# A nanobody against a helical face of a Sulfurospirillum acyltransferase

A small serine lay at the heart of the site studied here, on a helix of an acyltransferase from Sulfurospirillum. Alanines and a leucine continued the surface around it, and charged side chains lined its edges. The binder was a nanobody (VHH). All structures and binding effects described below were computed, and none was measured.

Target sequence: MKIVRITKNDLPKLSTLFTEFIGTKSNLGKMSSSLDSIMANPNYSVLGAKIEDDLIGSAMGIICFDLVGECQSFMVIENVVVATHARSKGVGRALMSALEAEALKANCRYIMLVSSISRVDAHEFYKSLGYETDGFKGFKKYMV

Starting nanobody: EVQLVESGGGLVQAGGSLRLSCVASGIDVEYSLLAWYRQPPGNERDWVATIILDYTKYADSVKGRFTVSRDNAKNTLYLQMNSLEPEDTATYYCWDHQRKIWGQGTLVTVSS

Predicted complex (target, then binder):
Amino acid sequence: MKIVRITKNDLPKLSTLFTEFIGTKSNLGKMSSSLDSIMANPNYSVLGAKIEDDLIGSAMGIICFDLVGECQSFMVIENVVVATHARSKGVGRALMSALEAEALKANCRYIMLVSSISRVDAHEFYKSLGYETDGFKGFKKYMV
Amino acid sequence: EVQLVESGGGLVQAGGSLRLSCVASGIDVEYSLLAWYRQPPGNERDWVATIILDYTKYADSVKGRFTVSRDNAKNTLYLQMNSLEPEDTATYYCWDHQRKIWGQGTLVTVSS
Repeated sequence: MKIVRITKNDLPKLSTLFTEFIGTKSNLGKMSSSLDSIMANPNYSVLGAKIEDDLIGSAMGIICFDLVGECQSFMVIENVVVATHARSKGVGRALMSALEAEALKANCRYIMLVSSISRVDAHEFYKSLGYETDGFKGFKKYMV
Repeated sequence: EVQLVESGGGLVQAGGSLRLSCVASGIDVEYSLLAWYRQPPGNERDWVATIILDYTKYADSVKGRFTVSRDNAKNTLYLQMNSLEPEDTATYYCWDHQRKIWGQGTLVTVSS
């Protein structure tokens, strides 16, 4: 299994993964344009997990600047998806480890993510990686 | 159950070398955020080195002398310590950051 940066050639398979996990069909043309913006920004890390050129998972990390204390950056993780047929093979752990390596390289103070309260399986996964489940509340407001 | 077992400590003369091992069970070292710490006699534990995947980071006091590595087949973390100084005398611990678990430690004594 290899962890790579997502390229435009990966977008059709990535769209399939987003539909499987998130349930939303992705617009491939808009995905391509969005990836151009992402690739122009060094604070974005969009990673894919591949076995024999098959894209079986993806995760995104965004390094955010901060003005608190020593002004250390922090990372936000979004869009962690693993193909159903590739679950229990350590794919999610490998993706998260690669993002954590990026965070450590950037001297990030912490990593944060938000998971839907109904996603109990994902919560146990993140807990197994040392993410705290208590002591914080997430607030999400849809703008549309 | 998760366990970390350090070994390879001992008495060594200044300028010498040692390689410490941390054998892990119940975890996969390949994808784990692992570290070495040391506790000098009568002092707090100090960070020495961190490894995750291919990325390593070192405390300034050990840069260029110590190398952290792992063997995924043996599920083992290593610390190669070269050019040892008396100030390196400490109990060395491996640390699993994700599960917040320490090993039992291995003592390194560096004589003048």

Residues were numbered sequentially along each chain, without an antibody numbering scheme. Each variant carried mutations in the nanobody and was compared with the baseline, the best design up to that point.

## CDR2 and the helical face

At the start, the nanobody's CDR2 residues T50, I52, L53, Y55 and K57 followed the target from S97 to N107. Y31 in CDR1 covered target A94 and S97, while Q98 in CDR3 reached target E100 and L129.

When L33Q, L53I and R99N were applied, contact with the target was expected to weaken. Binder L53 had rested on target S97 and A98, L33 had grazed target E100 and L104, and R99 had stood near the like charge of target R93. No reliable pose emerged, so the loss could not be traced to any one mutation.

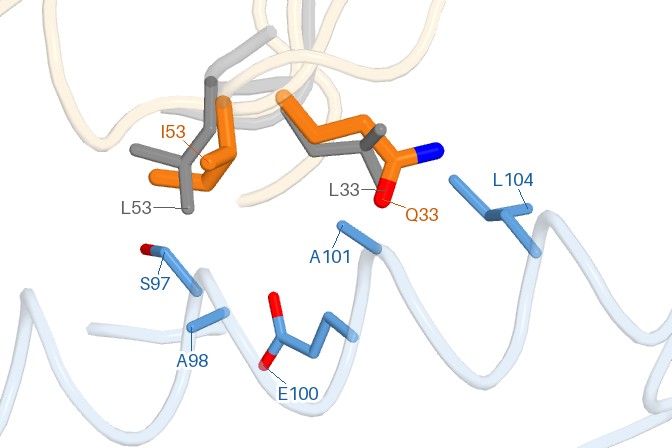
L53I and L33Q near target S97, A98, E100 and L104, with old side chains in gray, new ones in orange and target residues in blue. Each close-up shows one of several predicted models, with close polar atoms joined by dashes; some don't hold up in repeat predictions, and the text doesn't count them.

L33Y, T50F and Y55W were predicted to weaken binding greatly. All enlarged side chains near target L104, which binder T50 and Y55 already covered. Crowding was a plausible cause, although the variant could not be placed with confidence.

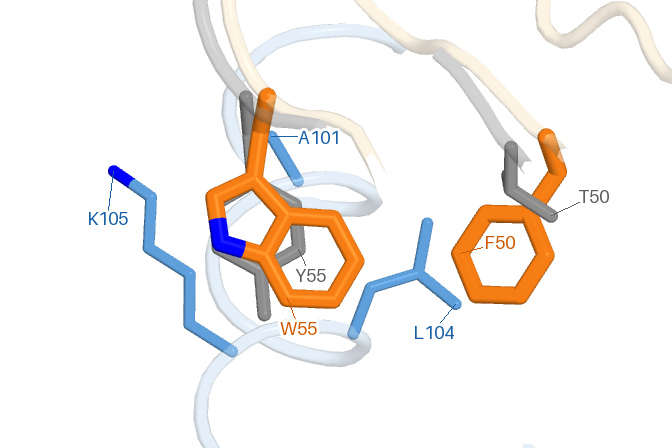
Y55W and T50F beside target A101, L104 and K105.

L53Y and Q98N, when placed in the baseline, favorably shifted predicted binding. The tyrosine kept the leucine's contacts with target S97 and A98 and extended to I3, while binder Y55 gained target A101. The shorter N98 still touched target L129 but lost the hydrogen bond to E100, and binder Y31 lost its backbone hydrogen bond to target S97. Wider nonpolar coverage may have outweighed these losses, though neither mutation was tested alone. The pair was carried forward.

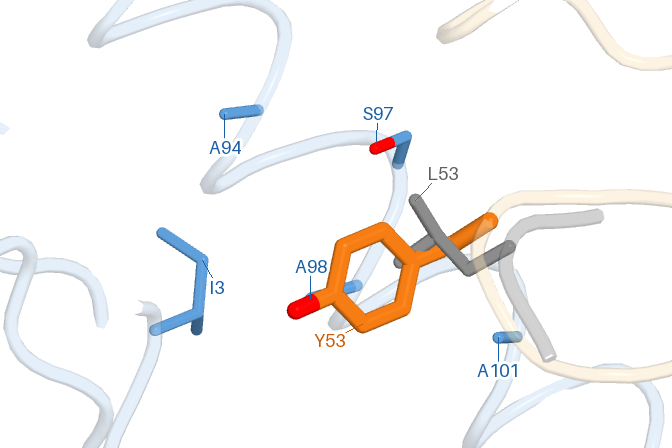
L53Y among target I3, A94, S97, A98 and A101.

With Y53N and Y55D applied, the modelled association weakened sharply and no dependable pose remained. The two rings had covered a largely nonpolar strip of the target, from I3 and A98 to L104 and K105. Short polar side chains probably could not replace that surface, even with an aspartate potentially near target K105.

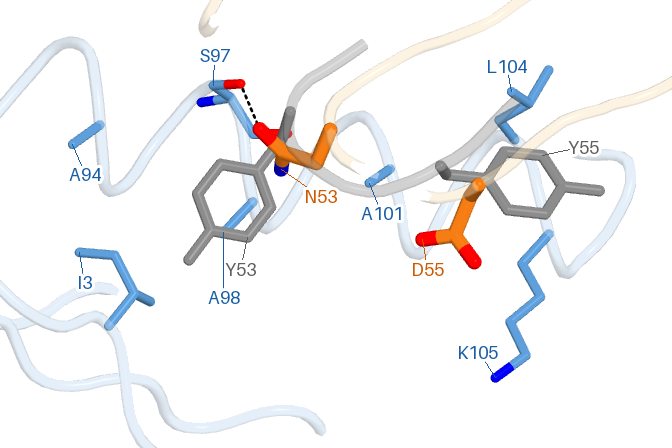
Y53N and Y55D along target I3, S97, A98, A101, L104 and K105.

Y53I, K57S and R99Y weakened predicted binding by a wide margin. The nanobody adopted a different pose, in which I53 met only target M1. Binder S57 lacked the lysine's hydrogen bond to target N107, and Y99 made no lasting contact where the arginine had bonded to the backbone of target S128.

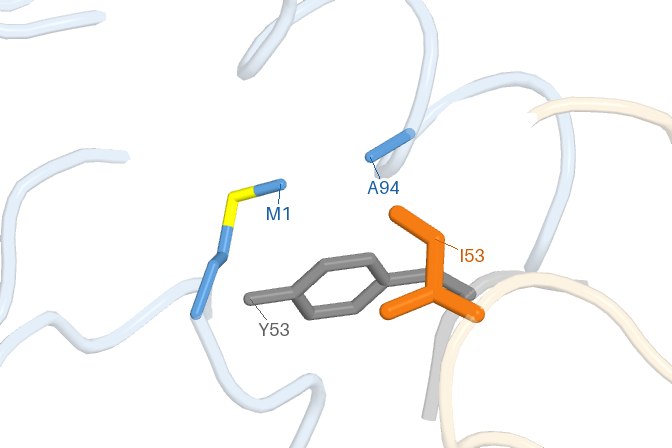
Y53I near target M1 and A94, with the earlier binder superimposed on the new pose.

Placed in the baseline, Y31F, T50S and K57R shifted computed binding very unfavorably. The original residues had engaged target R93, A94 and S97 at one end of the helix and L104 and N107 at the other. Each substitution was chemically conservative, yet together they left no trustworthy pose from which to explain the loss.

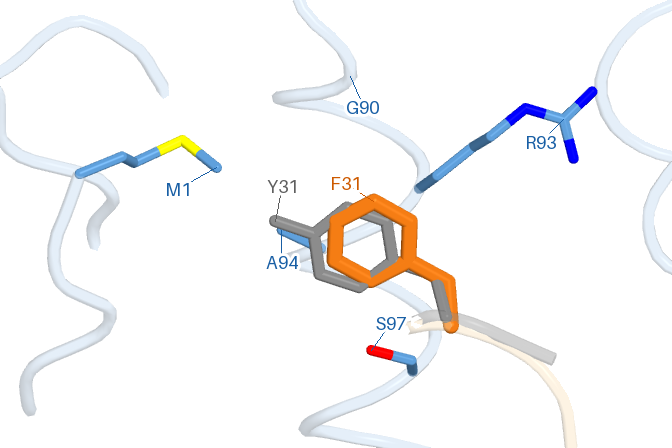
Y31F beside target G90, R93, A94 and S97.

When Y53K was applied alone, contact with the target was expected to weaken severely. The pose became uncertain, and the change could be attributed to this one position. A flexible, charged lysine was presumably a poor substitute for a ring lying over target I3, S97 and A98, where no acidic partner was in contact.

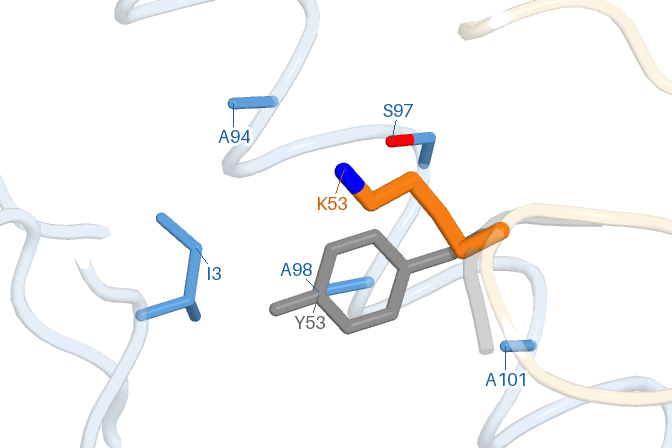
Y53K facing target I3, A94, S97, A98 and A101.

I52V, D54E and K57V had little effect on predicted binding. The pose nevertheless changed. Binder V52 retained only target S97 from the isoleucine's broader patch, and E54 skimmed target M1 and K2. V57 exchanged the hydrogen bond to target N107 for packing against A101, E102 and K105. Gains and losses apparently balanced, and the baseline was kept.

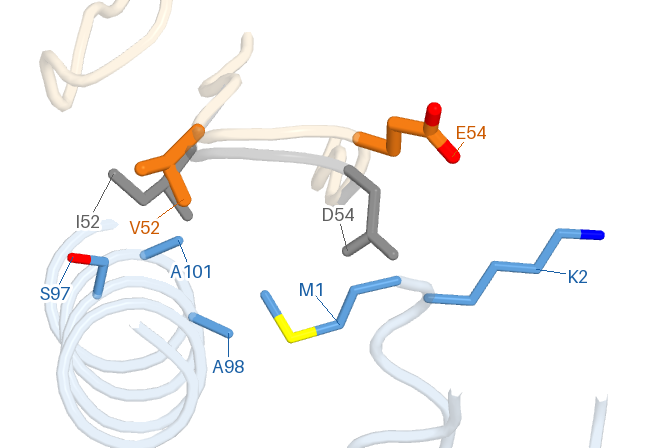
I52V and D54E near target M1, K2, S97 and A101, with the earlier binder superimposed on the new pose.

## CDR1, CDR3 and the edge from R93 to G130

N98S, when placed in the baseline, left predicted binding about where it was. The serine still touched target L129 and added a hydrogen bond to its backbone. That bond brought no evident benefit, perhaps because it merely replaced one to water, and the mutation was not retained.

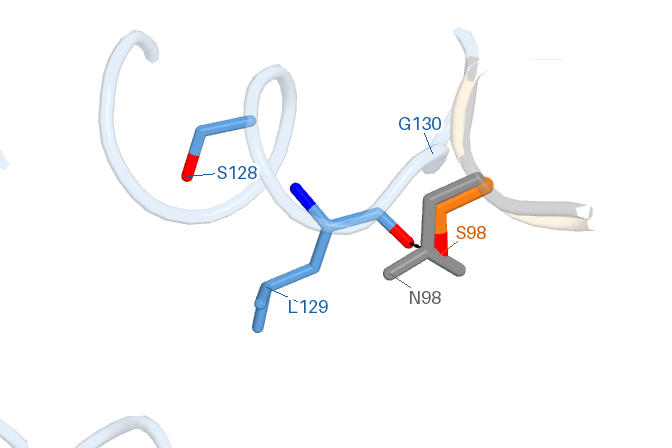
N98S beside target S128, L129 and G130.

Once Y31L was applied, the modelled interaction weakened. The tyrosine had spanned target R93, A94 and S97, whereas the leucine packed only against A94, although a backbone hydrogen bond to S97 returned. Binder Y55 also lost target A101. The result suggested that the breadth of the ring mattered more than hydrophobicity alone.

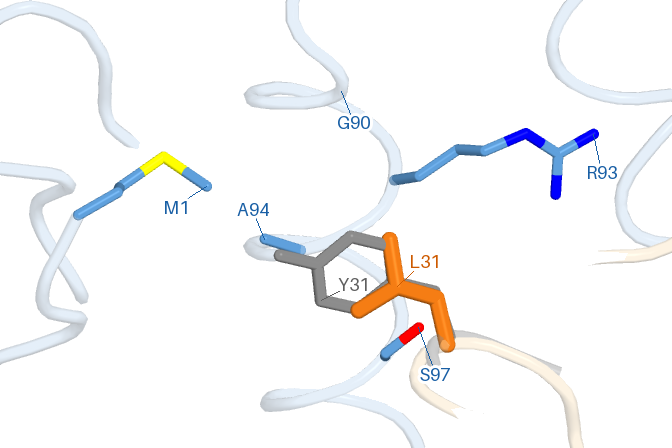
Y31L against target R93, A94 and S97.

S32G, I52V and N98W improved predicted binding. Where the asparagine had touched only target L129, the tryptophan lay against R93, S97, E100 and L129, donated a hydrogen bond to E100 and paired its backbone with that of G130. Binder D28 gained a salt bridge to target R93, and Y31 and Y53 formed backbone hydrogen bonds to target S97. Position 32 remained without a stable contact, V52 gave up target L104, and Y55 lost target A101. The indole, with its broad face and polar NH, seemed the likeliest contributor, but it was not isolated. All three mutations entered the baseline.

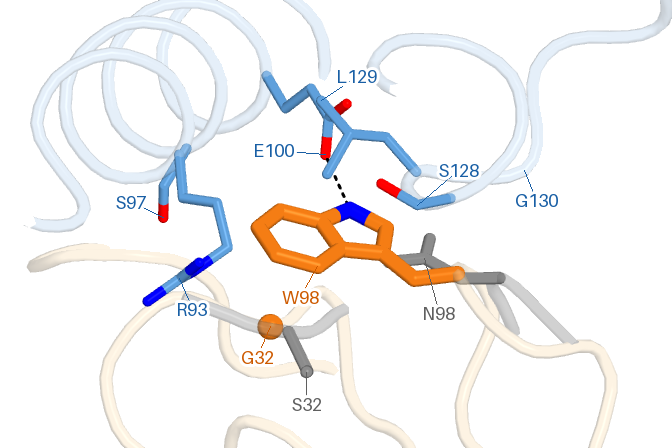
N98W and S32G with target R93, S97, E100, L129 and G130.

Introduced into this baseline, D28E shifted computed binding unfavorably. The charge was preserved, but the salt bridge to target R93 disappeared, and a new hydrogen bond from binder R99 to the backbone of target S128 did not compensate. The extra methylene probably misplaced the carboxylate or left it too mobile.

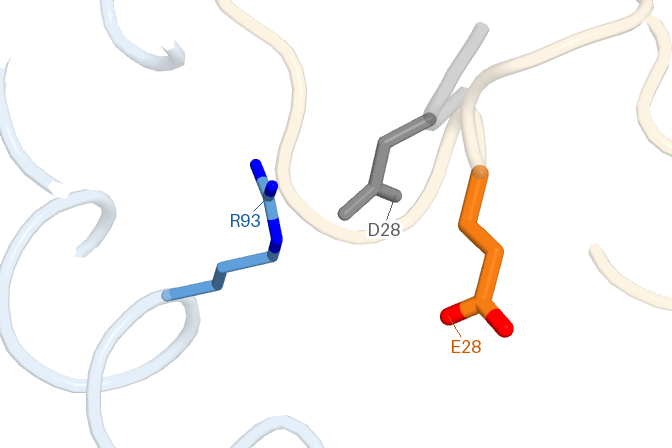
D28E and target R93.

When R99N was applied by itself, contact with the target was expected to strengthen. Arginine and asparagine both only brushed target S128, so their own contacts did not explain the gain. The neighboring binder K100, however, acquired a hydrogen bond to the backbone of target G130, suggesting an indirect effect on the loop. Removing a positive charge once close to target R93 may also have helped. The mutation was carried forward.

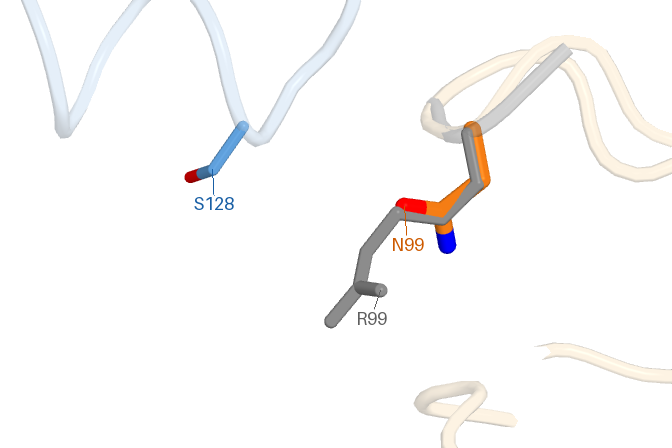
R99N next to target S128.

## Ring-bearing positions across the three loops

Y55Q and K100T were predicted to weaken binding markedly. They removed both the ring lying on target L104 and K105 and the lysine engaging target G130, and thus disturbed opposite sides of the interface. No credible pose was obtained, and their effects could not be separated.

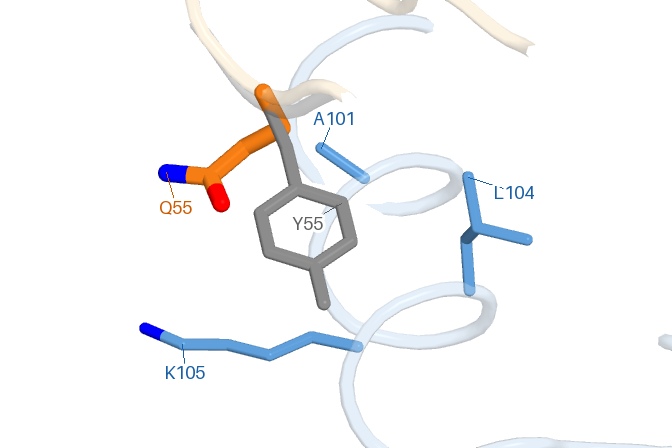
Y55Q near target A101, L104 and K105, with the variant superimposed on the earlier design's pose.

Y31R, L33Y and V52I, when placed in the baseline, moved predicted binding strongly in the unfavorable direction. Binder R31 kept only target A94, while Y33 remained peripheral and I52 made the same contacts as the valine. The salt bridge from binder D28 to target R93 and the hydrogen bond from binder K100 to target G130 were both lost. An arginine beside target R93 may have been repelled, though the accompanying mutations could have contributed.

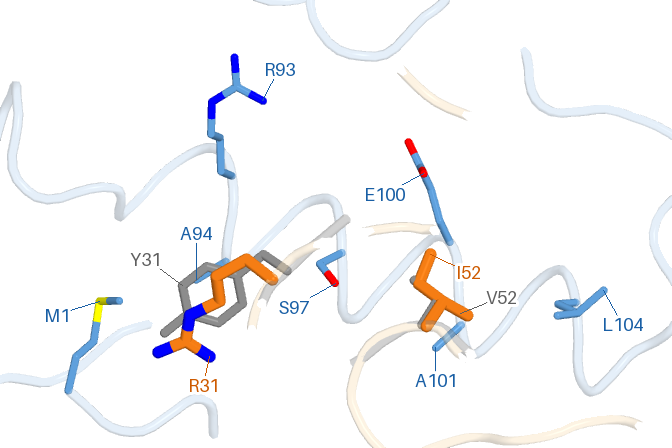
Y31R and V52I along target R93, A94, S97, E100 and A101.

Applying G32S, V52I and W98N caused a large fall in modelled binding. This reversed the earlier triple mutation. Binder N98 again touched only target L129, and the D28 salt bridge and the backbone hydrogen bonds from Y31 and Y53 vanished, although I52 regained target L104. The reversal supported the value of the set without singling out one member.

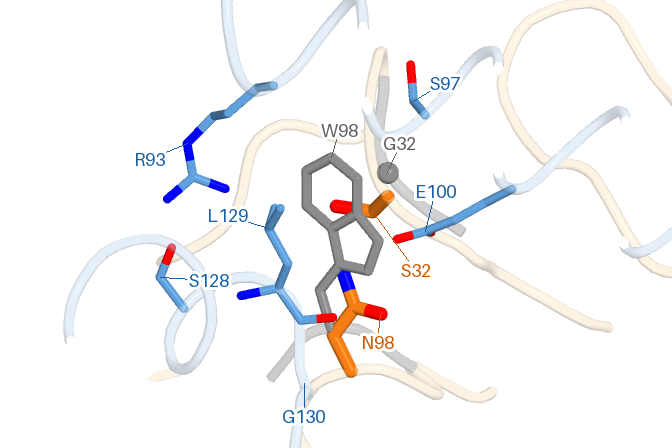
W98N and G32S with target R93, S97, E100, L129 and G130.

Y31R and N99S weakened predicted binding. This time the arginine retained target R93, A94 and the backbone hydrogen bond to S97, but lost the tyrosine's packing against S97. Binder S99 had no persistent contact, and Y53 gained target A101. Like charges at binder position 31 and target R93 again offered a possible, unisolated explanation.

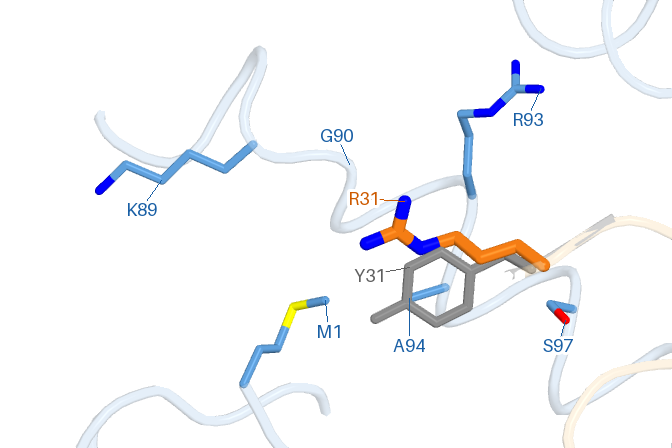
Y31R beside target G90, R93, A94 and S97.

In the baseline, Y53L and Y55F shifted computed binding unfavorably. The phenylalanine preserved the contacts with target L104 and K105, whereas the leucine lost target I3 and the backbone hydrogen bond to S97. The contacts therefore pointed to position 53, although a role for the Y55 hydroxyl could not be excluded.

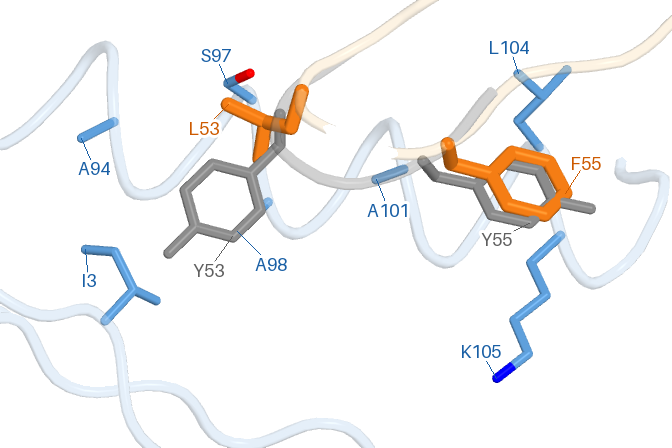
Y53L and Y55F along target I3, S97, A98, L104 and K105.

## The interface as a whole

The best design differed from the start by S32G, I52V, L53Y, Q98W and R99N. It was predicted to bind far better, and its interface was modelled with confidence.

Final nanobody: EVQLVESGGGLVQAGGSLRLSCVASGIDVEYGLLAWYRQPPGNERDWVATIVYDYTKYADSVKGRFTVSRDNAKNTLYLQMNSLEPEDTATYYCWDHWNKIWGQGTLVTVSS

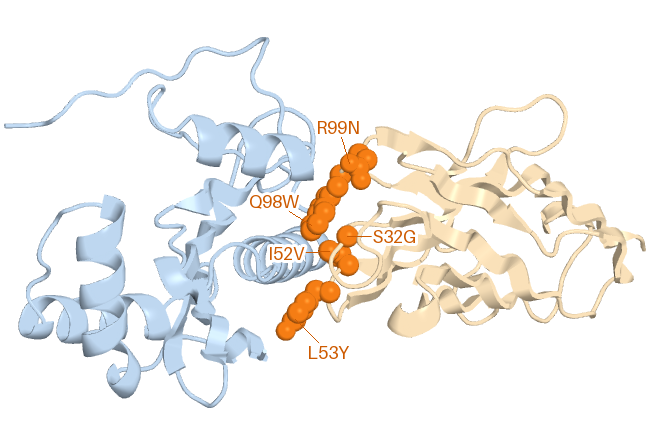
The final complex, with the target in pale blue, the binder in pale orange and side chains differing from the start as orange spheres.

The predictions favored broad aromatic side chains around the small residues of the target helix. Binder Y31 covered target R93, A94 and S97, and Y53 bridged target I3, S97 and A98. W98 joined the helix to target L129 and G130 while hydrogen bonding to target E100. Binder Y55 and the small T50 covered target L104, with a compact aliphatic residue at position 52 over target S97, E100 and A101, although these preferences rested on combined mutations. At the edges, the favored arrangement was aspartate at binder position 28 for target R93, asparagine rather than arginine at 99, and lysines at 57 and 100 bonding to target N107 and G130.

The predictions argued most directly against lysine at binder position 53, leucine at 31 and glutamate at 28. Less directly, they disfavored arginine at 31, polar replacements for the CDR2 tyrosines, and several bulky additions at once around target L104.